# An antibody Fv against a Pseudonocardiaceae carrier domain

The target is a carrier domain-containing protein from Pseudonocardiaceae, and the sequence used may represent just one domain of it.

Target sequence: MGGSEVTVFHGQELDKAIEDILVRSAGLPADVVGTGTGETTLEELGLDSLACMELQAVLKDRYGVRIPEESLEMSIPQIAAYVNKALEETN

The site combined short helices and loops, running from P29 to S49 and taking in a second patch from E70 to M74. It was rich in acidic residues, among them E39, E43, E44, D48 and E73. The binder was an antibody Fv with a heavy chain (HC) and a light chain (LC).

Starting sequences: VH: QVQLQESGPGLVKPSQTLSLTCTVSGGSIRSSGYTWSWIRQPPGKGLEWIGVIYLTGITSYSPSLKSRVSISWDTSKNQFSLKLSSVTPADTAVYYCARGGLGSKSLREAYWGQGTMVTVSS VL: QSALTQPPSVSGTPGQSVTISCAGANNDIIIGNSVSWYQQLPGTAPKLMIYKVSNRASGIPDRFSGSKSGNTASLTISGLQAEDEADYYCASKVGDRIYVFGTGTKLTVL

A model of the two together, with the target as the first chain:
Amino acid sequence: MGGSEVTVFHGQELDKAIEDILVRSAGLPADVVGTGTGETTLEELGLDSLACMELQAVLKDRYGVRIPEESLEMSIPQIAAYVNKALEETN
Amino acid sequence: QVQLQESGPGLVKPSQTLSLTCTVSGGSIRSSGYTWSWIRQPPGKGLEWIGVIYLTGITSYSPSLKSRVSISWDTSKNQFSLKLSSVTPADTAVYYCARGGLGSKSLREAYWGQGTMVTVSS
Amino acid sequence: QSALTQPPSVSGTPGQSVTISCAGANNDIIIGNSVSWYQQLPGTAPKLMIYKVSNRASGIPDRFSGSKSGNTASLTISGLQAEDEADYYCASKVGDRIYVFGTGTKLTVL
């Protein structure tokens, strides 16, 4: 990443990016987005291990961040916090 | 406070379909982030997980029951339901509905109904 | 059939500690941090005691603790009291969207 900047997200910006990835790439219905609580896990949304692997691949490709293999047990805000912390540590 | 109550016939004849309904009060079944489960317990025996319905409407069932079971919901009535087809006396059990029933993240608890006894007999 | 294996019974005297095991069979692997424990008093619905391996549900005394090592989870009850006499069940995820209960353990307080 020669002249490329490392991005650290603020507020709910990364939460929304993760939601979009799940809708576009991992089978989350768009009409369910934003109806959950901050504690709702990917598993509680009904997502499976394949959906989790799709999310992992996109996050690795876009941000260079490897999220935990247990991400089905995490909520979107928890995943976003993990990614944001990992981005801060590479700066 | 969320409460769950099972309802349905207490006696079902062999080969018929067992139908049970769980009515949720004190909270909306449409509340995001909850899963809704059915569990049963034959008299004097252990708990058996039957299946679950997720926020998305996706269902998952115990492999041993999958061919005979369906779970559905009616969010306008704040209810979710169990159908178990082709019943035999081995399906005699107390049937429970539950919110959560699959384990929860750190701030959530499972809520169980009181249970309803269903006897399968001629 | 597919169930997590628990001892059929355990016993102890007031003040002792007891441990109830919950082990996956050959084709039932405890996945992630999904283990929960339920207490069932006679004639009542099960009550959640422990979730996500080691977290106590609301109102559960700290003498109840949970742990997991490999494919075996454990519930430990310290400072055993007469009111702890009950049936105890573990439950865990064992596949994508597949959950099972343990076989159950009767705890007797002598």

Numbering is sequential along each chain, and residues without an HC or LC label belong to the target. All structures and binding effects described here were computed, and none was measured.

At the start, HC Y54, L55, T56 and I58 lay against the target between P29 and G46, while LC K93, D96, R97 and Y99 met the stretch from E43 to S49. A script chose the swaps, and each variant was built on and compared with the best design so far.

## CDR-H2, CDR-L3 and the central stretch

HC Y54N + HC L55E + LC R97Y was predicted to be very harmful. HC Y54 had rested against target E44 and G46, HC L55 against V32, and LC R97 had hydrogen-bonded to the G46 backbone beside D48. The variant could not be placed reliably. Trading a positive charge for a negative one near an acidic surface may have contributed.

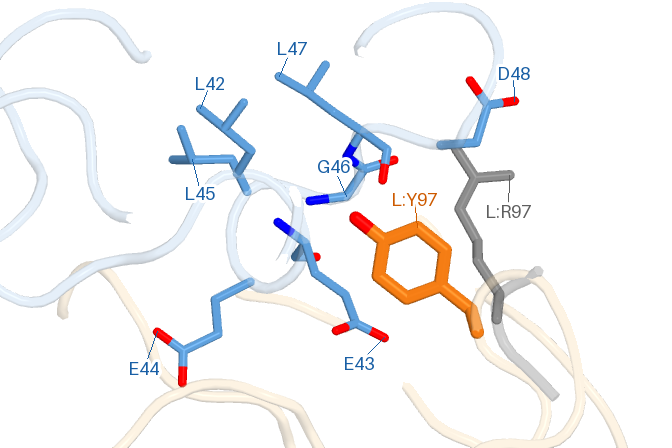
LC R97Y, laid onto the earlier design's pose near target G46 and D48, with the old side chain gray, the new one orange and target residues blue. Throughout, dashed lines are the polar contacts of just the one model drawn; a bond that most other predictions lack is treated as absent in the text.

HC L55I + LC K93R was more likely to bind, by the model, and became the best design so far. The isoleucine only grazed target V32 and L45, and the arginine lay against E43 without the lysine's salt bridge. HC Y54, however, gained a hydrogen bond to E43, so the benefit may have been indirect.

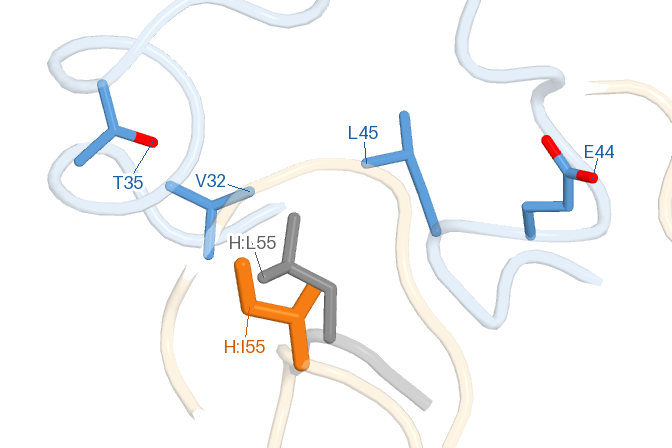
HC L55I beside target V32, T35 and L45.

For HC K105G + LC I30E + LC G32S, the prediction was strongly harmful. The backbone hydrogen bond from HC K105 to target E44 disappeared. LC position 30 still made no stable contact, and LC position 32 still just brushed E73. Removing a lysine and adding a glutamate made the binder more negative, which plausibly suited this site poorly.

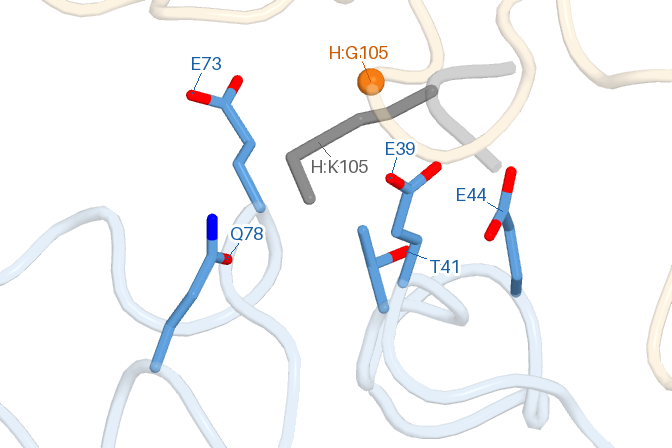
HC K105G near target E39, T41 and E44.

HC T35K + HC S106Y + LC R97S left the Fv far less likely to bind, by the model. HC T35 had touched target E44, HC S106 had hydrogen-bonded to it, and LC R97 now had a salt bridge with D48 to lose. No dependable pose emerged, perhaps because larger side chains crowded E44 while serine could not pair with D48.

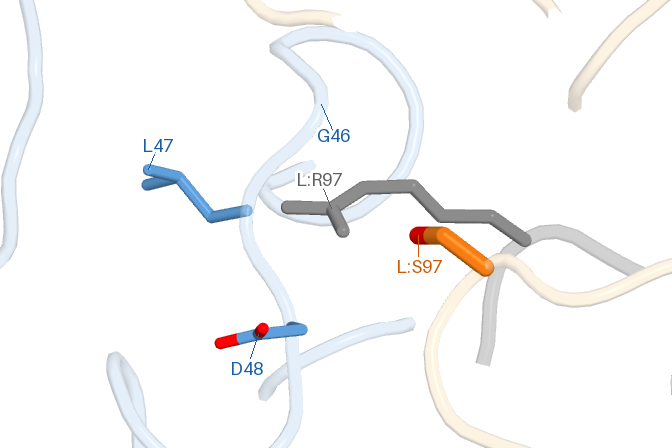
LC R97S beside target G46, L47 and D48.

HC T35I + LC D96S was predicted to be harmful. Isoleucine preserved the contact with target E44. LC D96 had sat close to the like-charged D48, but had also hydrogen-bonded to the backbone and side chain of S49. Serine gave up those bonds, and the HC Y54 bond to E43 went too. These losses apparently outweighed the relief of repulsion and a new salt bridge from LC R93 to E43.

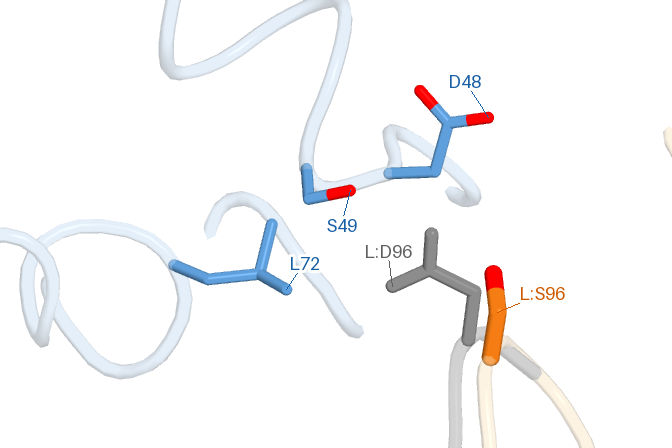
LC D96S near target D48 and S49.

By the model, HC Y54S + HC K105N + LC R97K was less likely to bind. Serine lost the tyrosine's hydrogen bond to target E43 and most of its packing, and asparagine lost the backbone bond to E44. LC K97 touched G46 but neither hydrogen-bonded to it nor paired with D48. This suggested that arginine's broad, hydrogen-bonding guanidinium group offered more than charge.

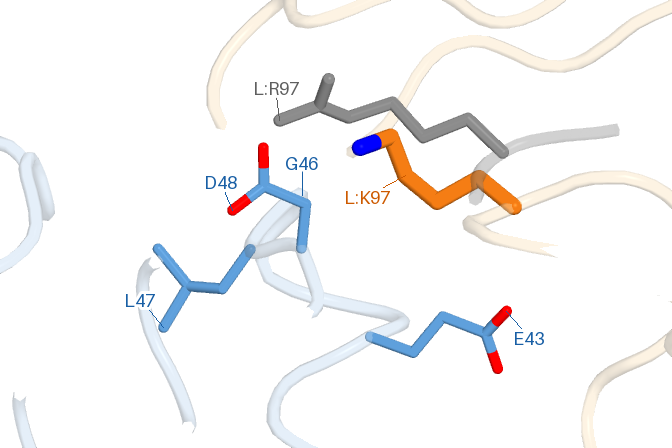
LC R97K beside target G46 and D48.

## CDR-H3, CDR-L1 and the surrounding acids

HC K105G + LC N33R + LC Y99F was predicted to be helpful and was carried forward. Hydrogen bonds from all the replaced residues, to target E44, E73 and E43 respectively, were lost. In exchange, LC R33 came near E70 and E73, LC S34 hydrogen-bonded to E73, and LC R93 settled against L72. HC K105G had also appeared in an unfavorable variant, so its partners evidently mattered. Here an arginine made up the lost charge.

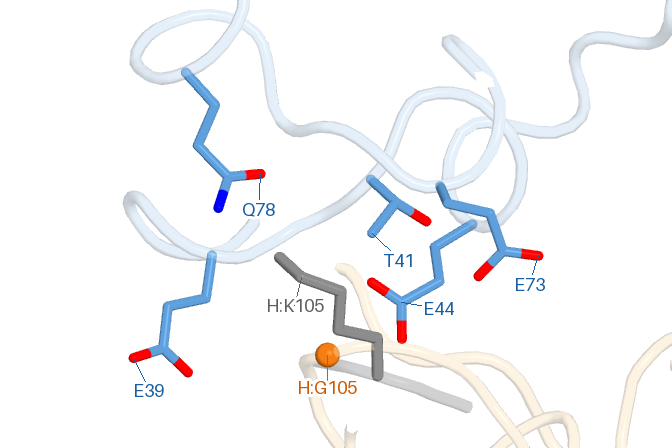
HC K105G with target T41, E44 and E73.

HC S106H + HC R108N + LC S34D was much less likely to bind, by the model. The serines had hydrogen-bonded to target E44 and E73, and HC R108 had formed a salt bridge with E39. The new pose was too uncertain to read, but an aspartate facing E73 would be expected to repel it.

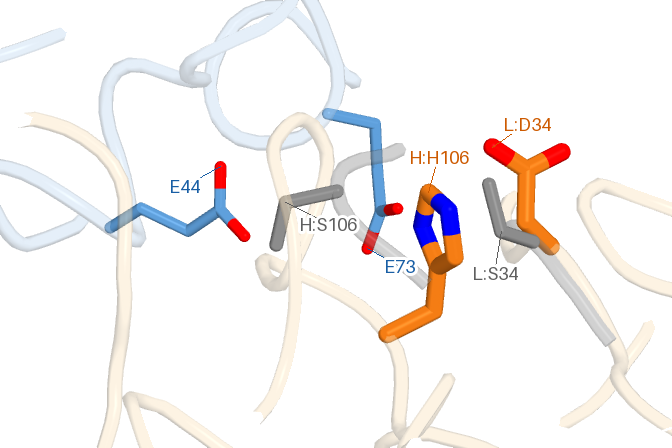
HC S106H and LC S34D, laid onto the earlier design's pose beside target E44 and E73.

The model also predicted HC S31P + HC R108F + LC R97P to be very harmful. HC S31 had only skimmed target T35 and G36, whereas the arginines had paired with E39 and D48. No trustworthy pose was found. Neither phenylalanine nor proline can form a salt bridge, and the prolines may also have distorted their loops.

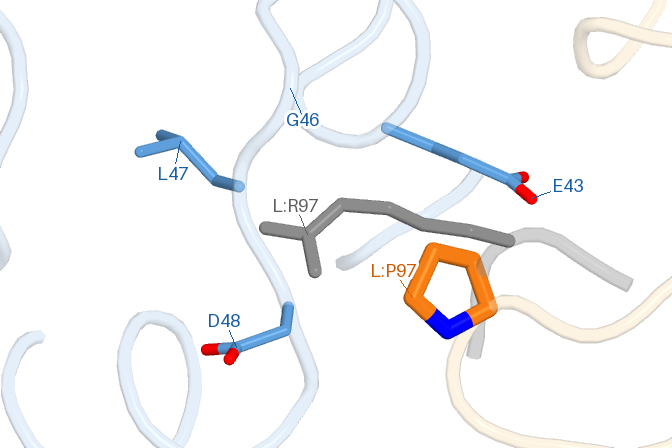
LC R97P near target G46 and D48.

## CDR-H1 and the neighboring loops

HC S31E + LC R97G was far less likely to bind, by the model. Neither new residue held a stable contact, so the LC R97 links to target G46 and D48 were gone. The Fv shifted, gaining CDR-H2 contacts with L45 and G46 but losing hydrogen bonds to E43 and E73. The arginine may have helped fix the orientation, though the added acid could share the blame.

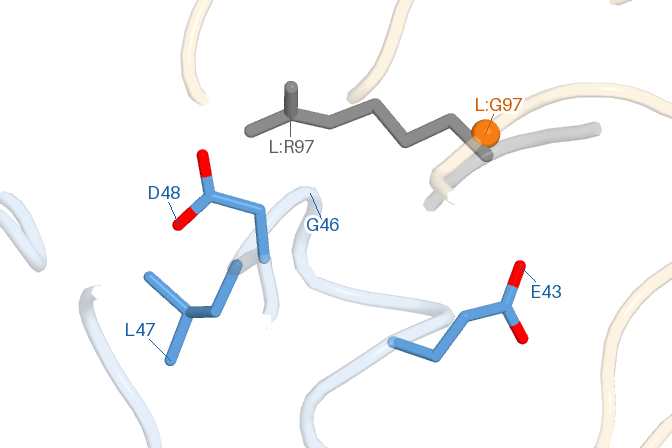
LC R97G beside target G46 and D48.

HC T35S + HC L107E + LC I30K, predicted to be helpful, became the best design so far. HC S35 lost contact with target E44, HC E107 placed a like charge near it, and LC K30 made no lasting contact. These local changes did not explain the gain. Elsewhere, HC S31 formed a backbone-to-backbone hydrogen bond with G36 and LC R33 pressed against E70, hinting at better-seated loops.

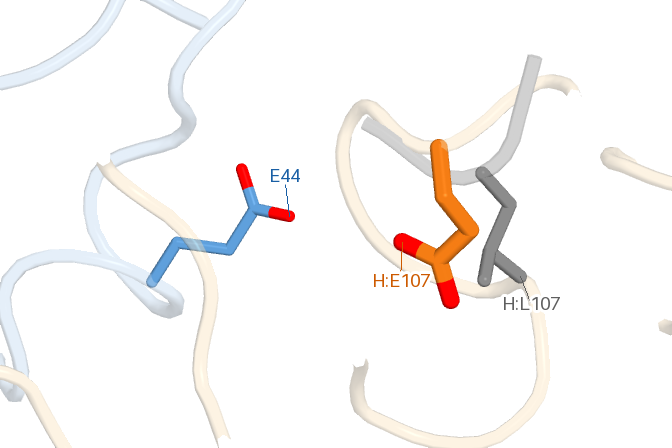
HC L107E next to target E44.

HC G33T + LC R93H + LC R97N was predicted to do considerable harm. LC R93 had by then lain against target L72 and paired with E73, and histidine did neither. LC N97 hydrogen-bonded to the G46 and L47 backbone but could not replace the D48 salt bridge. HC T33 made only faint contact, and the HC R30 salt bridge to D31 disappeared. Lost charge pairing was a likely cause.

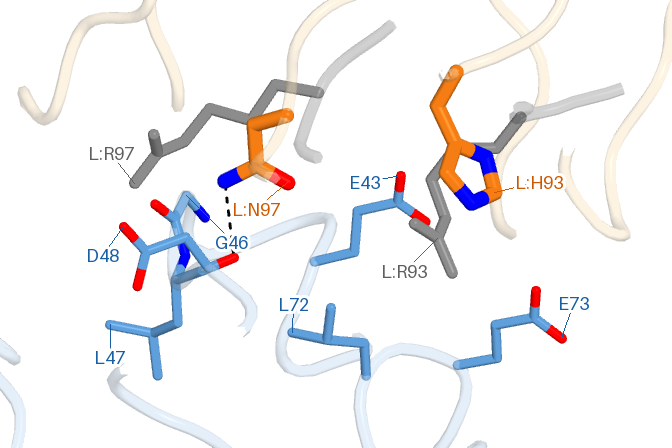
LC R97N and LC R93H with target G46, D48, L72 and E73.

With HC Y54L + HC R108N, binding was much less likely, by the model. Leucine, lacking the ring and hydroxyl, scarcely reached target E43, E44 and G46, and asparagine lost the E39 salt bridge. New contacts from HC L102 to E43 and from LC R33 to E73 and M74 apparently could not compensate.

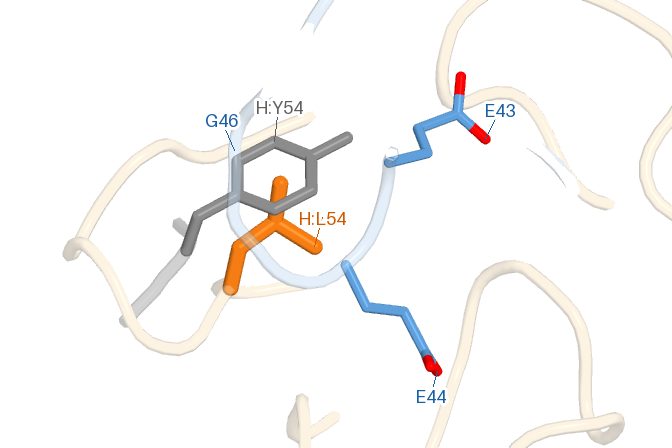
HC Y54L beside target E43, E44 and G46.

## The small residues facing G36, E44 and E73

HC G105Y + LC S34R + LC F99Y was predicted to be highly harmful. The tyrosines added hydrogen bonds to target E44 and E43, and salt bridges formed from LC K52 to E39 and LC R93 to E43. Yet LC R34 bonded only to the backbone of E73, and the backbone bonds from HC S31 to G36 and HC S106 to E44 vanished. The larger residues may have displaced loops that already fitted.

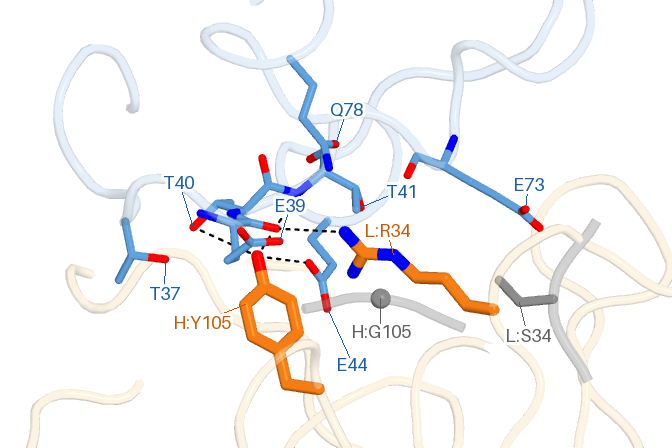
LC S34R and HC G105Y near target E39, E44 and E73.

HC G33H + HC T56W + LC R33H made binding far less likely, by the model. HC H33 filled the space beside target T35, G36, T40 and L45 and added hydrogen bonds, while LC H33 still engaged E70 and E73. But HC W56 lost contact with P29, and the links from HC R30, S31 and Y54 to D31, G36 and E43 broke. Extra bulk again seemed to disturb the neighbors.

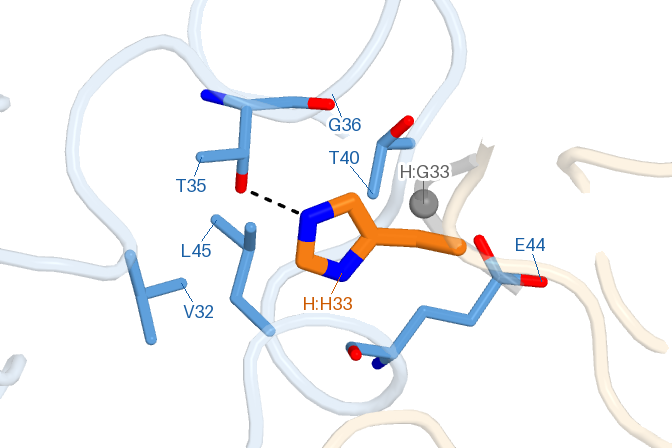
HC G33H among target T35, G36, T40, E44 and L45.

The prediction for HC S31K + HC S32T + LC R33L was severely harmful. The serines had lain by target G36, and LC R33 had hydrogen-bonded to the E70 backbone while resting against E70 and E73. The model found no credible pose. Leucine would be a poor match for those acids, although the CDR-H1 swaps might also have been responsible.

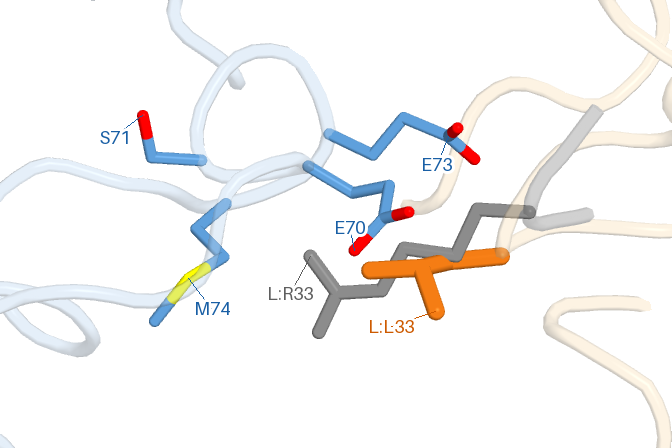
LC R33L near target E70 and E73.

HC S31I + HC S104R + LC S34A was much less likely to bind, by the model. HC R104 formed salt bridges with target E43 and E44. However, HC I31 lost the backbone bond to G36, LC A34 lacked the hydroxyl that had bonded to E73, and HC R30 parted from D31. Added charge pairing was apparently not enough to offset these losses.

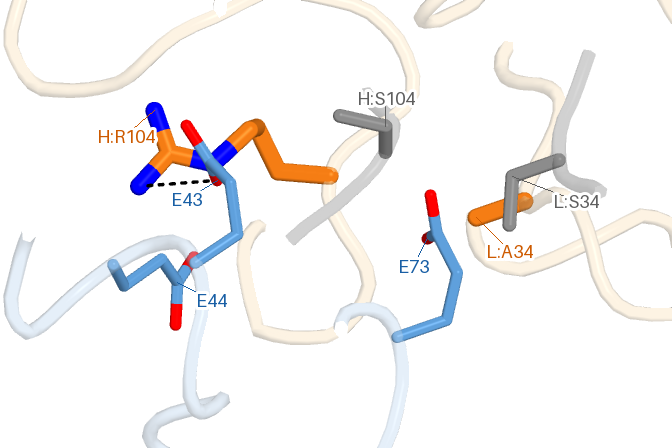
HC S104R and LC S34A with target E43, E44 and E73.

## The whole interface

The best design overall carried HC T35S + HC L55I + HC K105G + HC L107E + LC I30K + LC N33R + LC K93R + LC Y99F. By the model it was far more likely to bind than the starting Fv, and its interface was predicted with confidence.

Final sequences: VH: QVQLQESGPGLVKPSQTLSLTCTVSGGSIRSSGYSWSWIRQPPGKGLEWIGVIYITGITSYSPSLKSRVSISWDTSKNQFSLKLSSVTPADTAVYYCARGGLGSGSEREAYWGQGTMVTVSS VL: QSALTQPPSVSGTPGQSVTISCAGANNDIKIGRSVSWYQQLPGTAPKLMIYKVSNRASGIPDRFSGSKSGNTASLTISGLQAEDEADYYCASRVGDRIFVFGTGTKLTVL

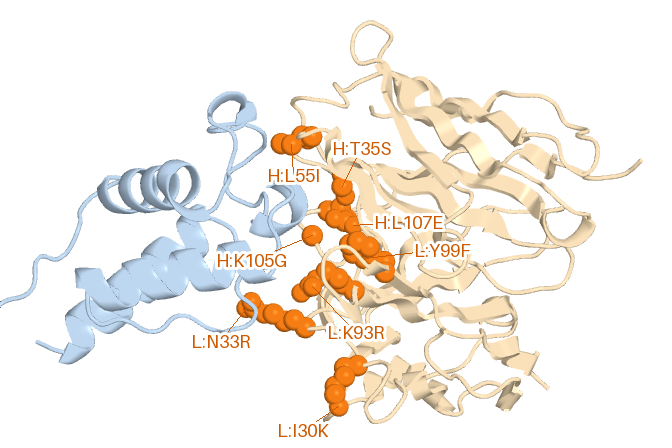
The final complex, with the target pale blue, the binder pale orange and side chains that differ from the start shown as orange spheres.

Because no swap was tested alone, the preference at each position is an inference. The predictions favored arginines spread across the target's acids: HC R30 at D31, HC R108 at E39, LC R33 at E70, LC R93 at E73 and LC R97 at D48. Every variant that replaced LC R97 fared worse, even with lysine.

Between these charges, the predictions favored tyrosine at HC 54 for packing and hydrogen bonding at target E43, and modestly sized HC I55 and T56 at the nonpolar patch of P29, V32 and L45. They also favored serines at HC 31, HC 106 and LC 34, bonding to G36, E44 and E73, and aspartate at LC 96 for its bonds to S49.

The changes to avoid, by the model, were removing those arginines or serines and adding bulk at HC 31, 33, 56, 105 or 106. Acids were tolerated at LC 96 and HC 107, but appeared only in unfavorable variants at HC 31, HC 55, LC 30 and LC 34. New hydrogen bonds and salt bridges offered no assurance of better predicted binding when established backbone contacts were lost along the way.